Recognition of a DUF4467 domain-containing protein by a nanobody

The surface covered by this binder is a set of β-strands and adjoining loops on a DUF4467 domain-containing protein from Bacteroidota. It mixes hydrophobic side chains with charged groups and accessible backbone. The binder is a nanobody of 118 residues, numbered sequentially rather than by an antibody convention. All structures and binding outcomes here are computed by a model, and none is measured in an assay.

Target sequence, possibly a single domain of the protein: MKIRFIFLFLIFFGLLSCNNKSSTEIYELVKQTEKIQIVFNTRLDKYTDITERRDIRKFDDYISEEDTPIYNCGYDGYIIFFGEQGSVRMDFNLSDDCQHVLYIFGDVLQTKKLTPDGLEYLRSLQPK

Starting nanobody: QVQLQESGGGLVQAGGSLRLSCAASAANLSDYLTGWYRQAPGKERAAAAAATRGGDTYAADSVKGRFTISRDNAKNTVYLQMNSLKPEDTAVYYCAAQDYSGYGNRYWGQGTQVTVSS

Predicted starting complex, target first:
């Protein structure tokens, strides 16, 4: 049974967090994902498919839970997280002063900072 | 397939106001993430404002407090009220609707030019 309500992930609040890391939105998104597709806006005819579970799980390390403003910097491309209950499109910007993602999860618009590892990975895929 | 048509763009003096409209057909906007994007000369198209299916609204920090998105589901229309306009708001404004499922497809209107004179 899948729980899709974000407030359920927060029920574990109040307790000391010395044990396991509490569930996060990115962790739950990645957990439900069966395929990832990455597209750059400069080459819409080319994409990267990711289907190996091991590689999909790395995306939990690529996107932080640190909120950002909605920047006025545009987007370099997008990531689609395909899951059995639907897909999430995540736009990303890789410029030095904007490095973030924008997406909808649970009918809530999210803007999160890219981690250094996420930035390095996405830049390695960027068309020349 | 959803089709979007913007209107209400034009030339306005700094400090002025403008209201953009975006009428949709072939789909109900109440099922979509709806929003307004803008593209200034030489810049990437960036989000200015958005409204979720549930009716929550968001605005980019650069326009927060000046721009207000609203949606009239009965008219299948989304609006952008732009107040206290500045020359840096000069851009082509695009209406957008994005699926919550599938490929997360985003559908665009043709754009409407807004020019703010100093």
């Amino acid at each position: 049974m899948k729980i899709r309500f974000i407030f359920l992930f927060l029920i574990f609040f109040g307790l000391l967090s010395c044990n396991n890391k509490s569930s996060t939105e990115i962790y739950e998104l990645v957990k439900q994902t069966e395929k990832i597709q990455i597209v750059f806006n400069t080459r819409l005819d080319k994409y990267t498919d990711i289907t190996e579970r091991r590689d999909i799980r790395k995306f939990d390390d690529y996107i932080s839970e640190e909120d950002t403003p909605i920047y006025n910097c545009g987007y370099d491309g997008y990531i689609i997280f395909f899951g059995e209950q639907g897909s999430v499109r995540m736009d990303f910007n890789l410029s030095d002063d904007c490095q973030h993602v924008l997406y909808i999860f649970g009918d809530v618009l999210q803007t999160k900072k890219l981690t250094p590892d996420g930035l390095e990975y996405l830049r390695s895929l960027q068309p020349k | 397939q959803v089709q979007l048509q913007e209107s209400g763009g034009g030339l306005v003096q700094a400090g002025g106001s403008l209201r953009l409209s975006c009428a949709a057909s072939a789909a109900n906007l109440s099922d979509y993430l709806t929003g307004w994007y803008r593209q200034a000369p030489g810049k990437e198209r960036a989000a200015a404002a958005a409204a979720t299916r549930g009716g929550d609204t968001y605005a980019a920090d650069s326009v927060k407090g000046r721009f207000t998105i609203s949606r009239d589901n009965a008219k299948n229309t989304v609006y952008l009220q732009m107040n206290s306009l500045k020359p840096e708001d000069t851009a082509v404004y695009y209406c957008a609707a994005q699926d919550y499922s599938g490929y997360g497809n985003r559908y665009w209107g043709q754009g409407t030019q807004v020019t703010v004179s100093s």

The nanobody's CDR2 loop meets target Asp107 and Leu109, CDR1 touches Ile104, and CDR3 reaches across the strands bearing Ile80, Phe82, Ser87, Arg89 and Asp91. The framework rests on the target loop from Pro69 to Gly74. Mutations are always in the nanobody, and each variant is built on and compared with the baseline, the best design so far.

Variant 1. Arg53 to Asn is paired with Tyr103 to Ile. Arg53 makes a backbone hydrogen bond to target Asp107, and Tyr103 lies against target Ile80 and Phe82. Predicted affinity is sharply down, and the model cannot place the binder with confidence. Losing a charge near Asp107 or a ring on the hydrophobic patch could contribute, but the effects are not separated.

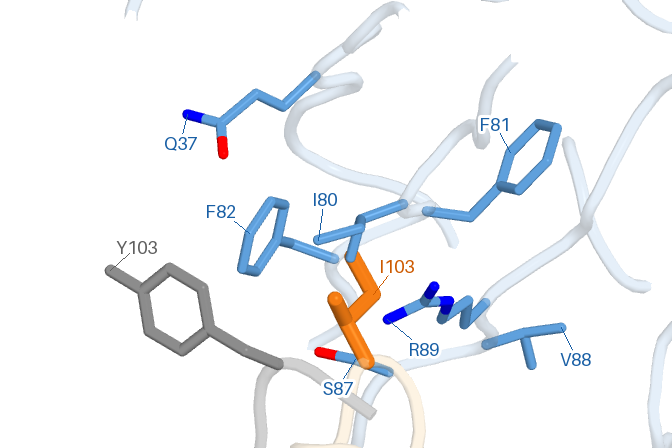
Tyr103 to Ile, overlaid on the earlier pose near target Ile80 and Phe82, with the old side chain gray, the new one orange and target residues blue. Each close-up shows one of several predicted models, with close polar atoms joined by dashes; a bond that most other predictions lack is treated as absent in the text.

Variant 2. Leu33, which contacts target Ile104, becomes Met, and Gly102, whose backbone bonds to target Ser87, becomes Tyr. The pair is a predicted setback for binding. Met33 keeps its contact, while Tyr102 keeps the bond and reaches Phe82. Binder Ser101 and Gly104 gain bonds to Ser87, but Tyr103 leaves Phe82, and packing is lost between Tyr100 and target Asp107 and between Glu44 and target Gly74. The new ring may simply displace its neighbor.

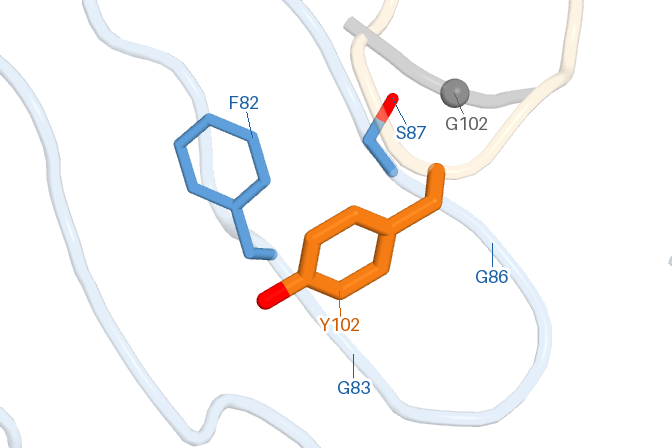
Gly102 to Tyr, with target Phe82 and Ser87.

Variant 3. Ser101 to Ile accompanies Gly102 to Leu. Ser101 has no steady contact, whereas Gly102 bonds to target Ser87. Affinity probably sinks below the baseline, and no reliable pose emerges. Adjacent branched side chains may hinder the way CDR3 meets the strand.

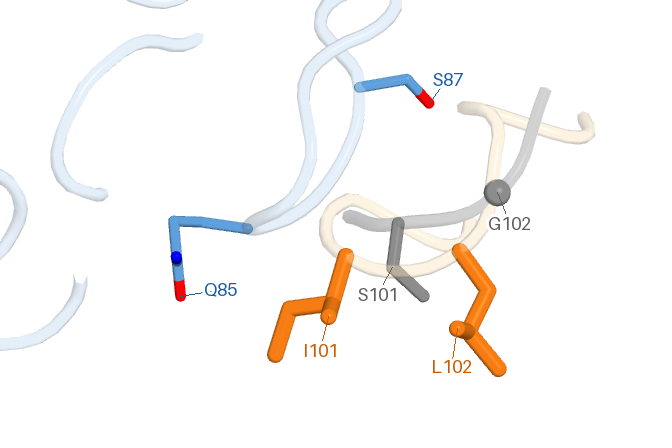
Ser101 to Ile and Gly102 to Leu, with target Gln85 and Ser87.

Variant 4. Gly102, the backbone partner of target Ser87, changes to Pro. The affinity prediction falls steeply, and the pose is uncertain. Proline removes the amide hydrogen and restricts backbone rotation, either of which could upset this part of the loop.

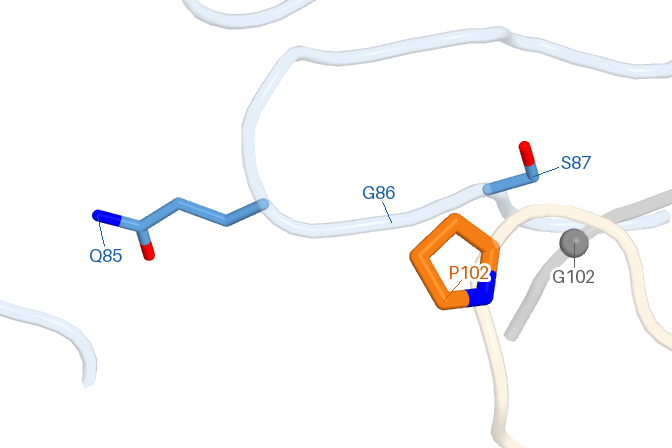
Gly102 to Pro, overlaid on the earlier pose near target Gly86 and Ser87.

Variant 5. Leu33 to Phe joins Thr52 to Ile. The original residues rest on target Ile104 and Asp107, respectively. Together the mutations are a major setback for modelled binding, leaving no dependable placement. Isoleucine offers the aspartate no hydroxyl, and phenylalanine adds bulk nearby, so either may be responsible.

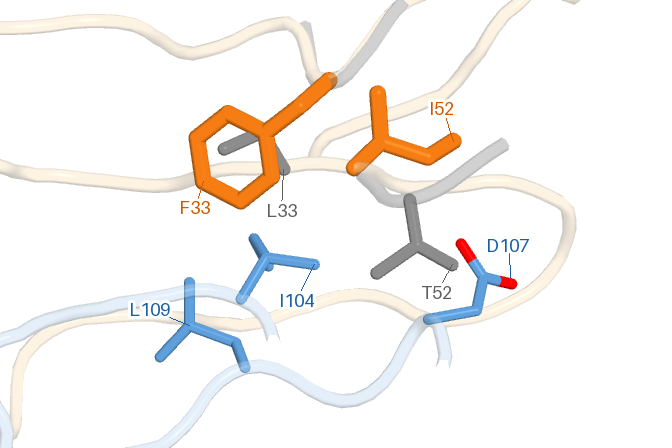
Leu33 to Phe and Thr52 to Ile, overlaid on the earlier pose near target Ile104, Asp107 and Leu109.

Variant 6. Thr52 and Tyr100 both become Lys. Each touches target Asp107, and Tyr100 also hydrogen bonds to it and leans on Ile104. Affinity is expected to drop far below the baseline. The model finds no convincing complex, which suggests that charge complementary to Asp107 cannot replace the fit of the original side chains.

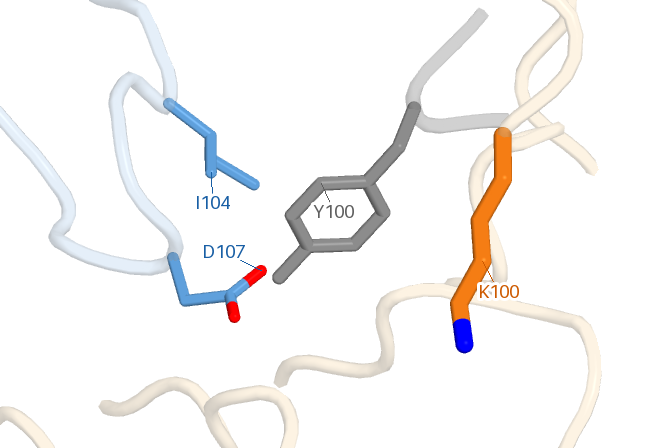
Tyr100 to Lys, with target Ile104 and Asp107.

Variant 7. Tyr100 to Leu alone replaces the ring that contacts target Ile104 and bonds to Asp107. Predicted affinity is down, with the binder's position unresolved. Leucine is hydrophobic but lacks tyrosine's reach and hydroxyl, both of which may be useful between a nonpolar residue and an acid.

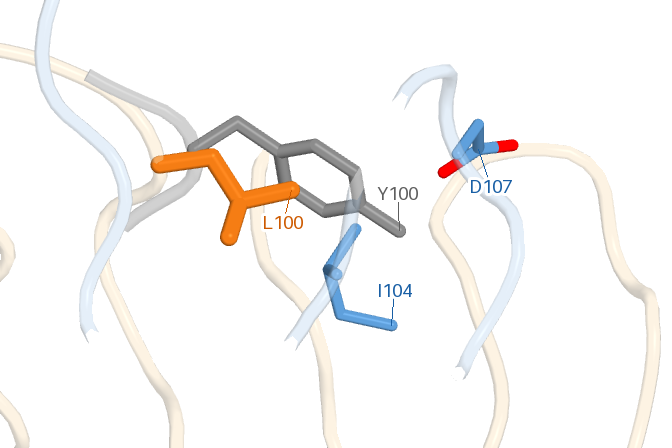
Tyr100 to Leu, with target Ile104 and Asp107.

Variant 8. Gly102 to Leu is now made by itself, at the backbone bond to target Ser87. It is a large predicted setback for binding, without a trustworthy pose. Since tyrosine here still allows a complex in variant 2, bulk is an incomplete explanation. The loop may also favor backbone angles that glycine adopts most easily.

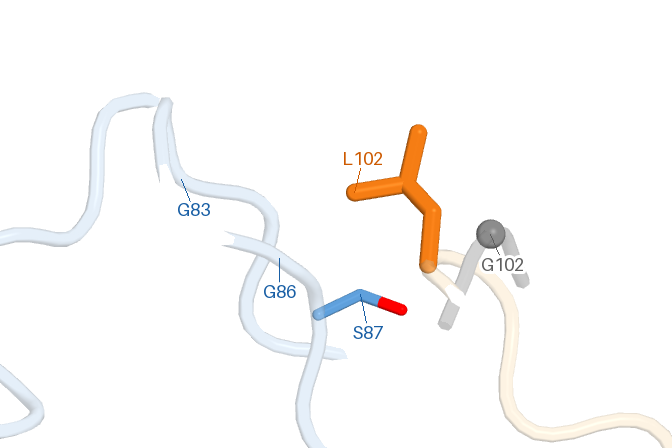
Gly102 to Leu, with target Gly83, Gly86 and Ser87.

Variant 9. Tyr58 to Lys comes with Gly102 to Ser. Tyr58 lies on target Leu109 and hydrogen bonds to its backbone, while Gly102 engages Ser87. This variant's affinity probably falls short of the baseline, and its placement is unsettled. Lysine is a poor mimic of a ring with a hydroxyl, but the loss of glycine could equally account for the result.

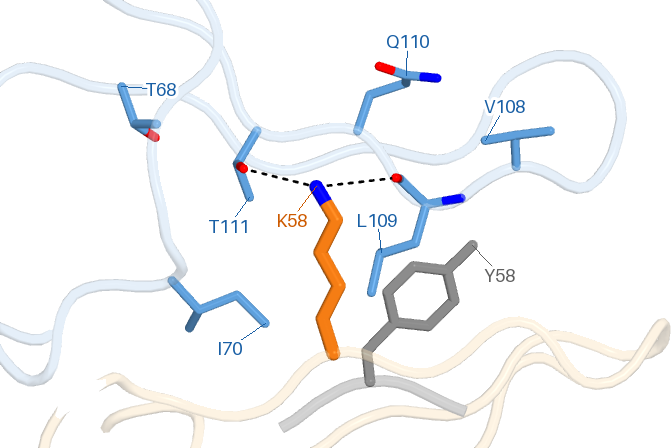
Tyr58 to Lys, with target Ile70, Val108 and Leu109.

Variant 10. Binder Gly104, which only grazes target Arg89, becomes Ala. Predicted affinity is up. Ala104 packs against Arg89 and makes a backbone hydrogen bond to it. Binder Tyr100 gives up its packing on Asp107 and pairs backbone to backbone with Ser87. The methyl group probably fills a small gap and steadies CDR3 along the strand. This variant becomes the baseline.

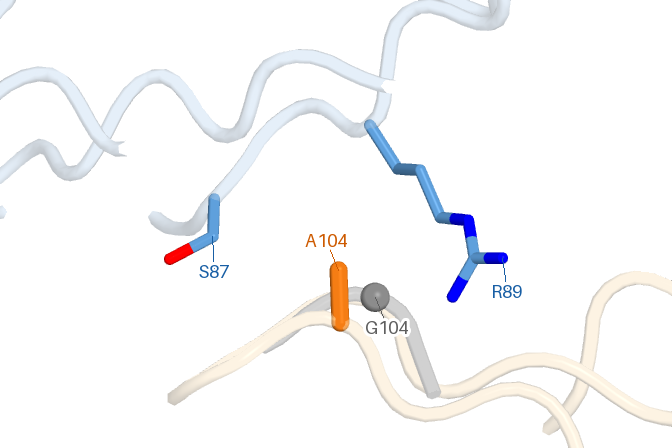
Gly104 to Ala, with target Ser87 and Arg89.

Variant 11. Leu33 to Phe is combined with Arg106 to Ser. Leu33 touches target Ile104, and Arg106 forms a salt bridge with target Asp91 while lying against the like-charged Arg89. The combination is a severe setback for computed binding, and no pose is secure. The salt bridge may be worth more than the repulsion costs, although Phe33 could share the blame.

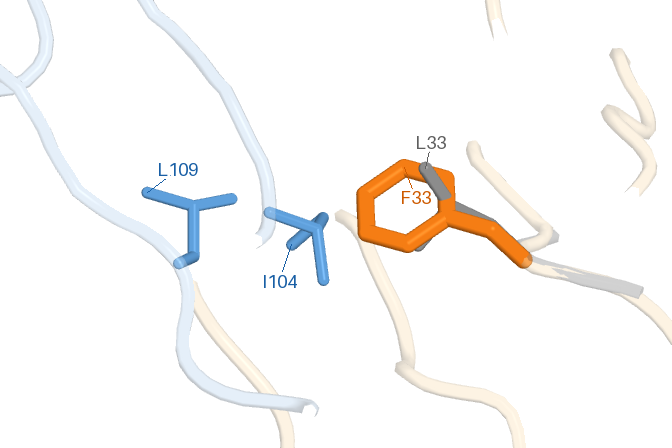
Leu33 to Phe, overlaid on the earlier pose near target Ile104 and Leu109.

Variant 12. Gly102 to Tyr and Ala104 to Pro alter residues whose backbones bond to target Ser87 and Arg89, respectively. Affinity probably sinks far below the baseline. The model cannot settle on a complex, plausibly because the loop loses its flexible glycine and a backbone amide hydrogen at once.

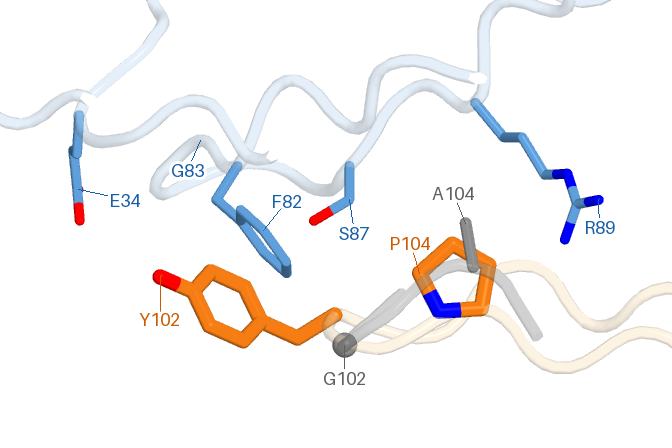
Gly102 to Tyr and Ala104 to Pro, with target Phe82, Ser87 and Arg89.

Variant 13. Tyr100 to His accompanies Arg106 to Gln. Tyr100 bonds to target Asp107 and the Ser87 backbone, while Arg106 touches Arg89 and bridges to Asp91. The affinity prediction is heavily down, with no clear binding arrangement. Histidine is shorter than tyrosine and glutamine is uncharged, so polar contacts to both aspartates may suffer.

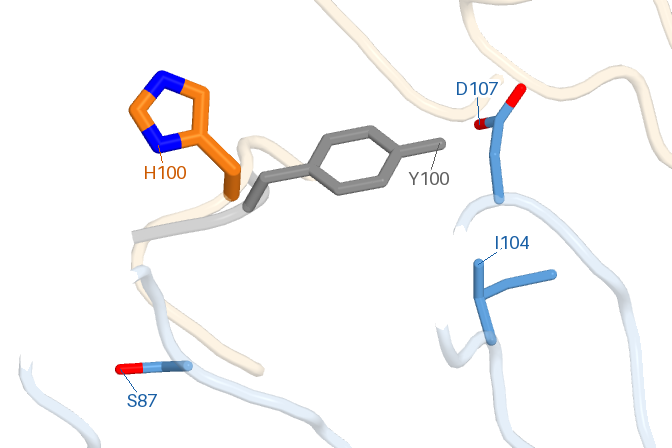
Tyr100 to His, overlaid on the earlier pose near target Ser87, Ile104 and Asp107.

Variant 14. Thr52, which in this baseline both touches and hydrogen bonds to target Asp107, becomes Arg. The mutation is a large setback for predicted binding, and confidence in the pose is lost. Taken with the Ile and Lys variants, it suggests that this site suits a compact hydroxyl-bearing residue better than a larger one, even of complementary charge.

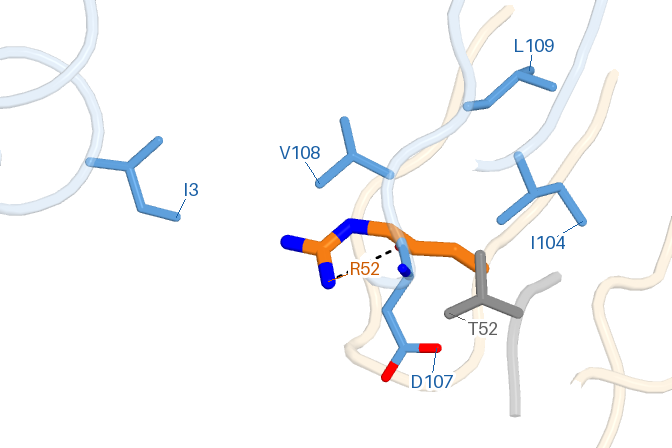
Thr52 to Arg, with target Ile104, Asp107 and Leu109.

Variant 15. Asp56 to Lys is paired with Ser101 to Thr. The original residues only brush target Asp107 and Ser87, respectively. Affinity probably rises above the baseline. Lys56 lightly touches Asp107 and Val108, and Thr101 remains marginal to Ser87, so direct contacts explain little. Reversing the charge near Asp107 may relieve repulsion, and threonine may favor an extended backbone, but neither is tested alone. Both are carried forward.

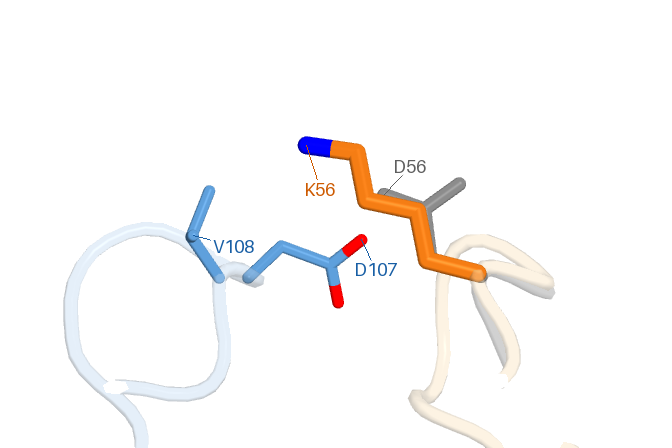
Asp56 to Lys, with target Asp107 and Val108.

Variant 16. Gly55 to Asn joins Tyr103 to Ser. Gly55 skims target Asp107, and Tyr103 covers Ile80 and Phe82. Predicted affinity is about flat. Asn55 has no steady contact, and Ser103 leaves the hydrophobic patch, only grazing Ser87. Binder Thr52 gains packing on target Ile104, Tyr100 bonds to Asp107, and backbone pairing with Ser87 shifts from Tyr100 to Gly102. These adjustments may offset the missing ring. The baseline is retained.

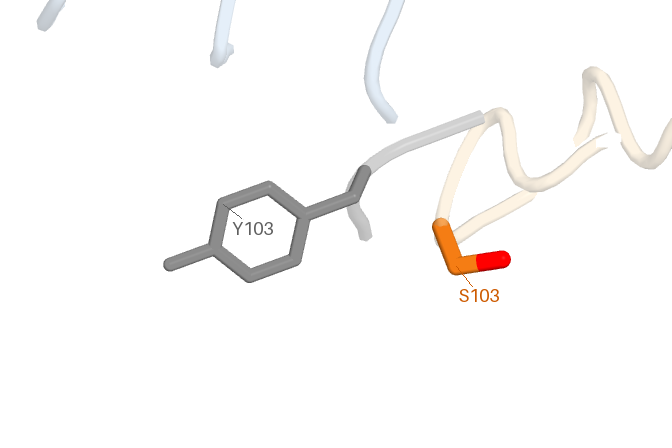
Tyr103 to Ser, with the earlier binder overlaid on the new pose and no target residue near enough to draw.

Variant 17. Gln98, which lies against target Arg89, becomes Arg. This is a major predicted setback for binding, and the complex is no longer well defined. Binder Arg106 already sits near Arg89, so another long cation probably brings crowding and repulsion.

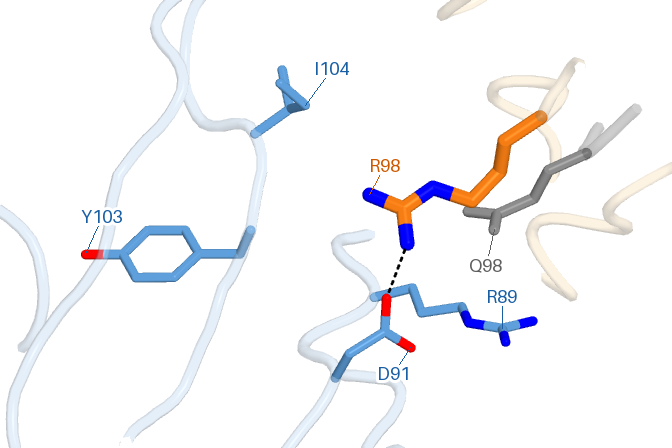
Gln98 to Arg, with target Arg89, Asp91, Tyr103 and Ile104.

Variant 18. Leu33 to Tyr comes with Asn105 to Ala. Leu33 contacts target Ile104, while Asn105 scarcely reaches Arg89. Affinity is expected to rise above the baseline. Tyr33 stays on Ile104, binder Thr52 now packs there too, and Ala105 has no steady contact. Fuller coverage of Ile104 may help, though neither mutation can be credited alone. A ring evidently fits at position 33, so the earlier Phe variants may reflect their partner mutations or the missing hydroxyl. Both mutations are kept.

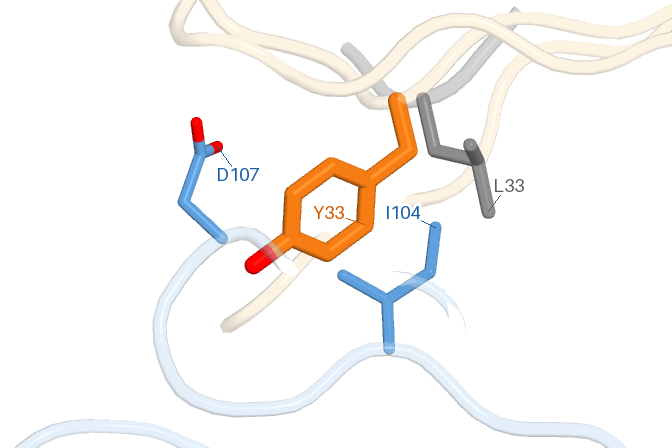
Leu33 to Tyr, with target Ile104 and Asp107.

Variant 18 is the best design overall, with a confidently modelled interface and predicted binding far better than at the start. It carries Leu33 to Tyr, Asp56 to Lys, Ser101 to Thr, Gly104 to Ala and Asn105 to Ala.

Final nanobody: QVQLQESGGGLVQAGGSLRLSCAASAANLSDYYTGWYRQAPGKERAAAAAATRGGKTYAADSVKGRFTISRDNAKNTVYLQMNSLKPEDTAVYYCAAQDYTGYAARYWGQGTQVTVSS

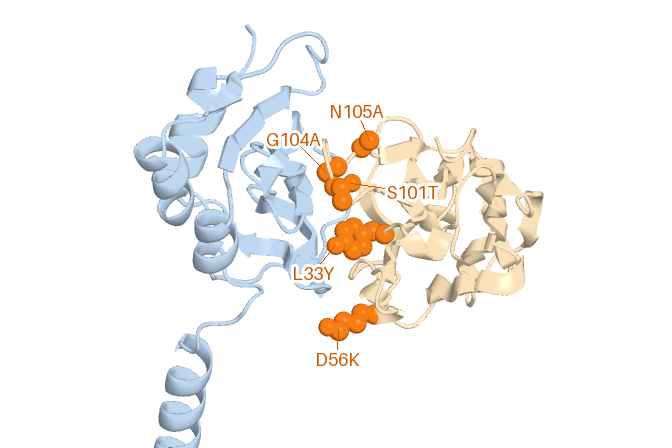
The final complex, with the target pale blue, the binder pale orange and side chains that differ from the start as orange spheres.

Against this target, the predictions favor a CDR3 that lies closely along the strand bearing Ser87 and Arg89. That means Gly at binder position 102, Ala at 104 and Tyr at 100, whose final contact is through its backbone. Neutral Gln98 suits target Arg89, and Arg106 supplies the salt bridge to Asp91. Tyr103 covers target Ile80 and Phe82, although a variant with Ser there performs about as well.

Around target Ile104, Asp107 and Leu109, the predictions favor compact, polar Thr52 and the backbone bonds of binder residues 53 and 54, together with Tyr33 and Tyr58. The support for these tyrosines, Arg106 and the peripheral Lys56 comes from paired mutations and is less certain. The framework contacts of Glu44, Ala46, Ala60 and Asp61 remain in place but are untested. The changes to avoid, on these predictions, are replacing Gly102, putting proline in the strand-binding part of CDR3, enlarging Thr52, losing the tyrosine at 100 and adding positive charge beside target Arg89.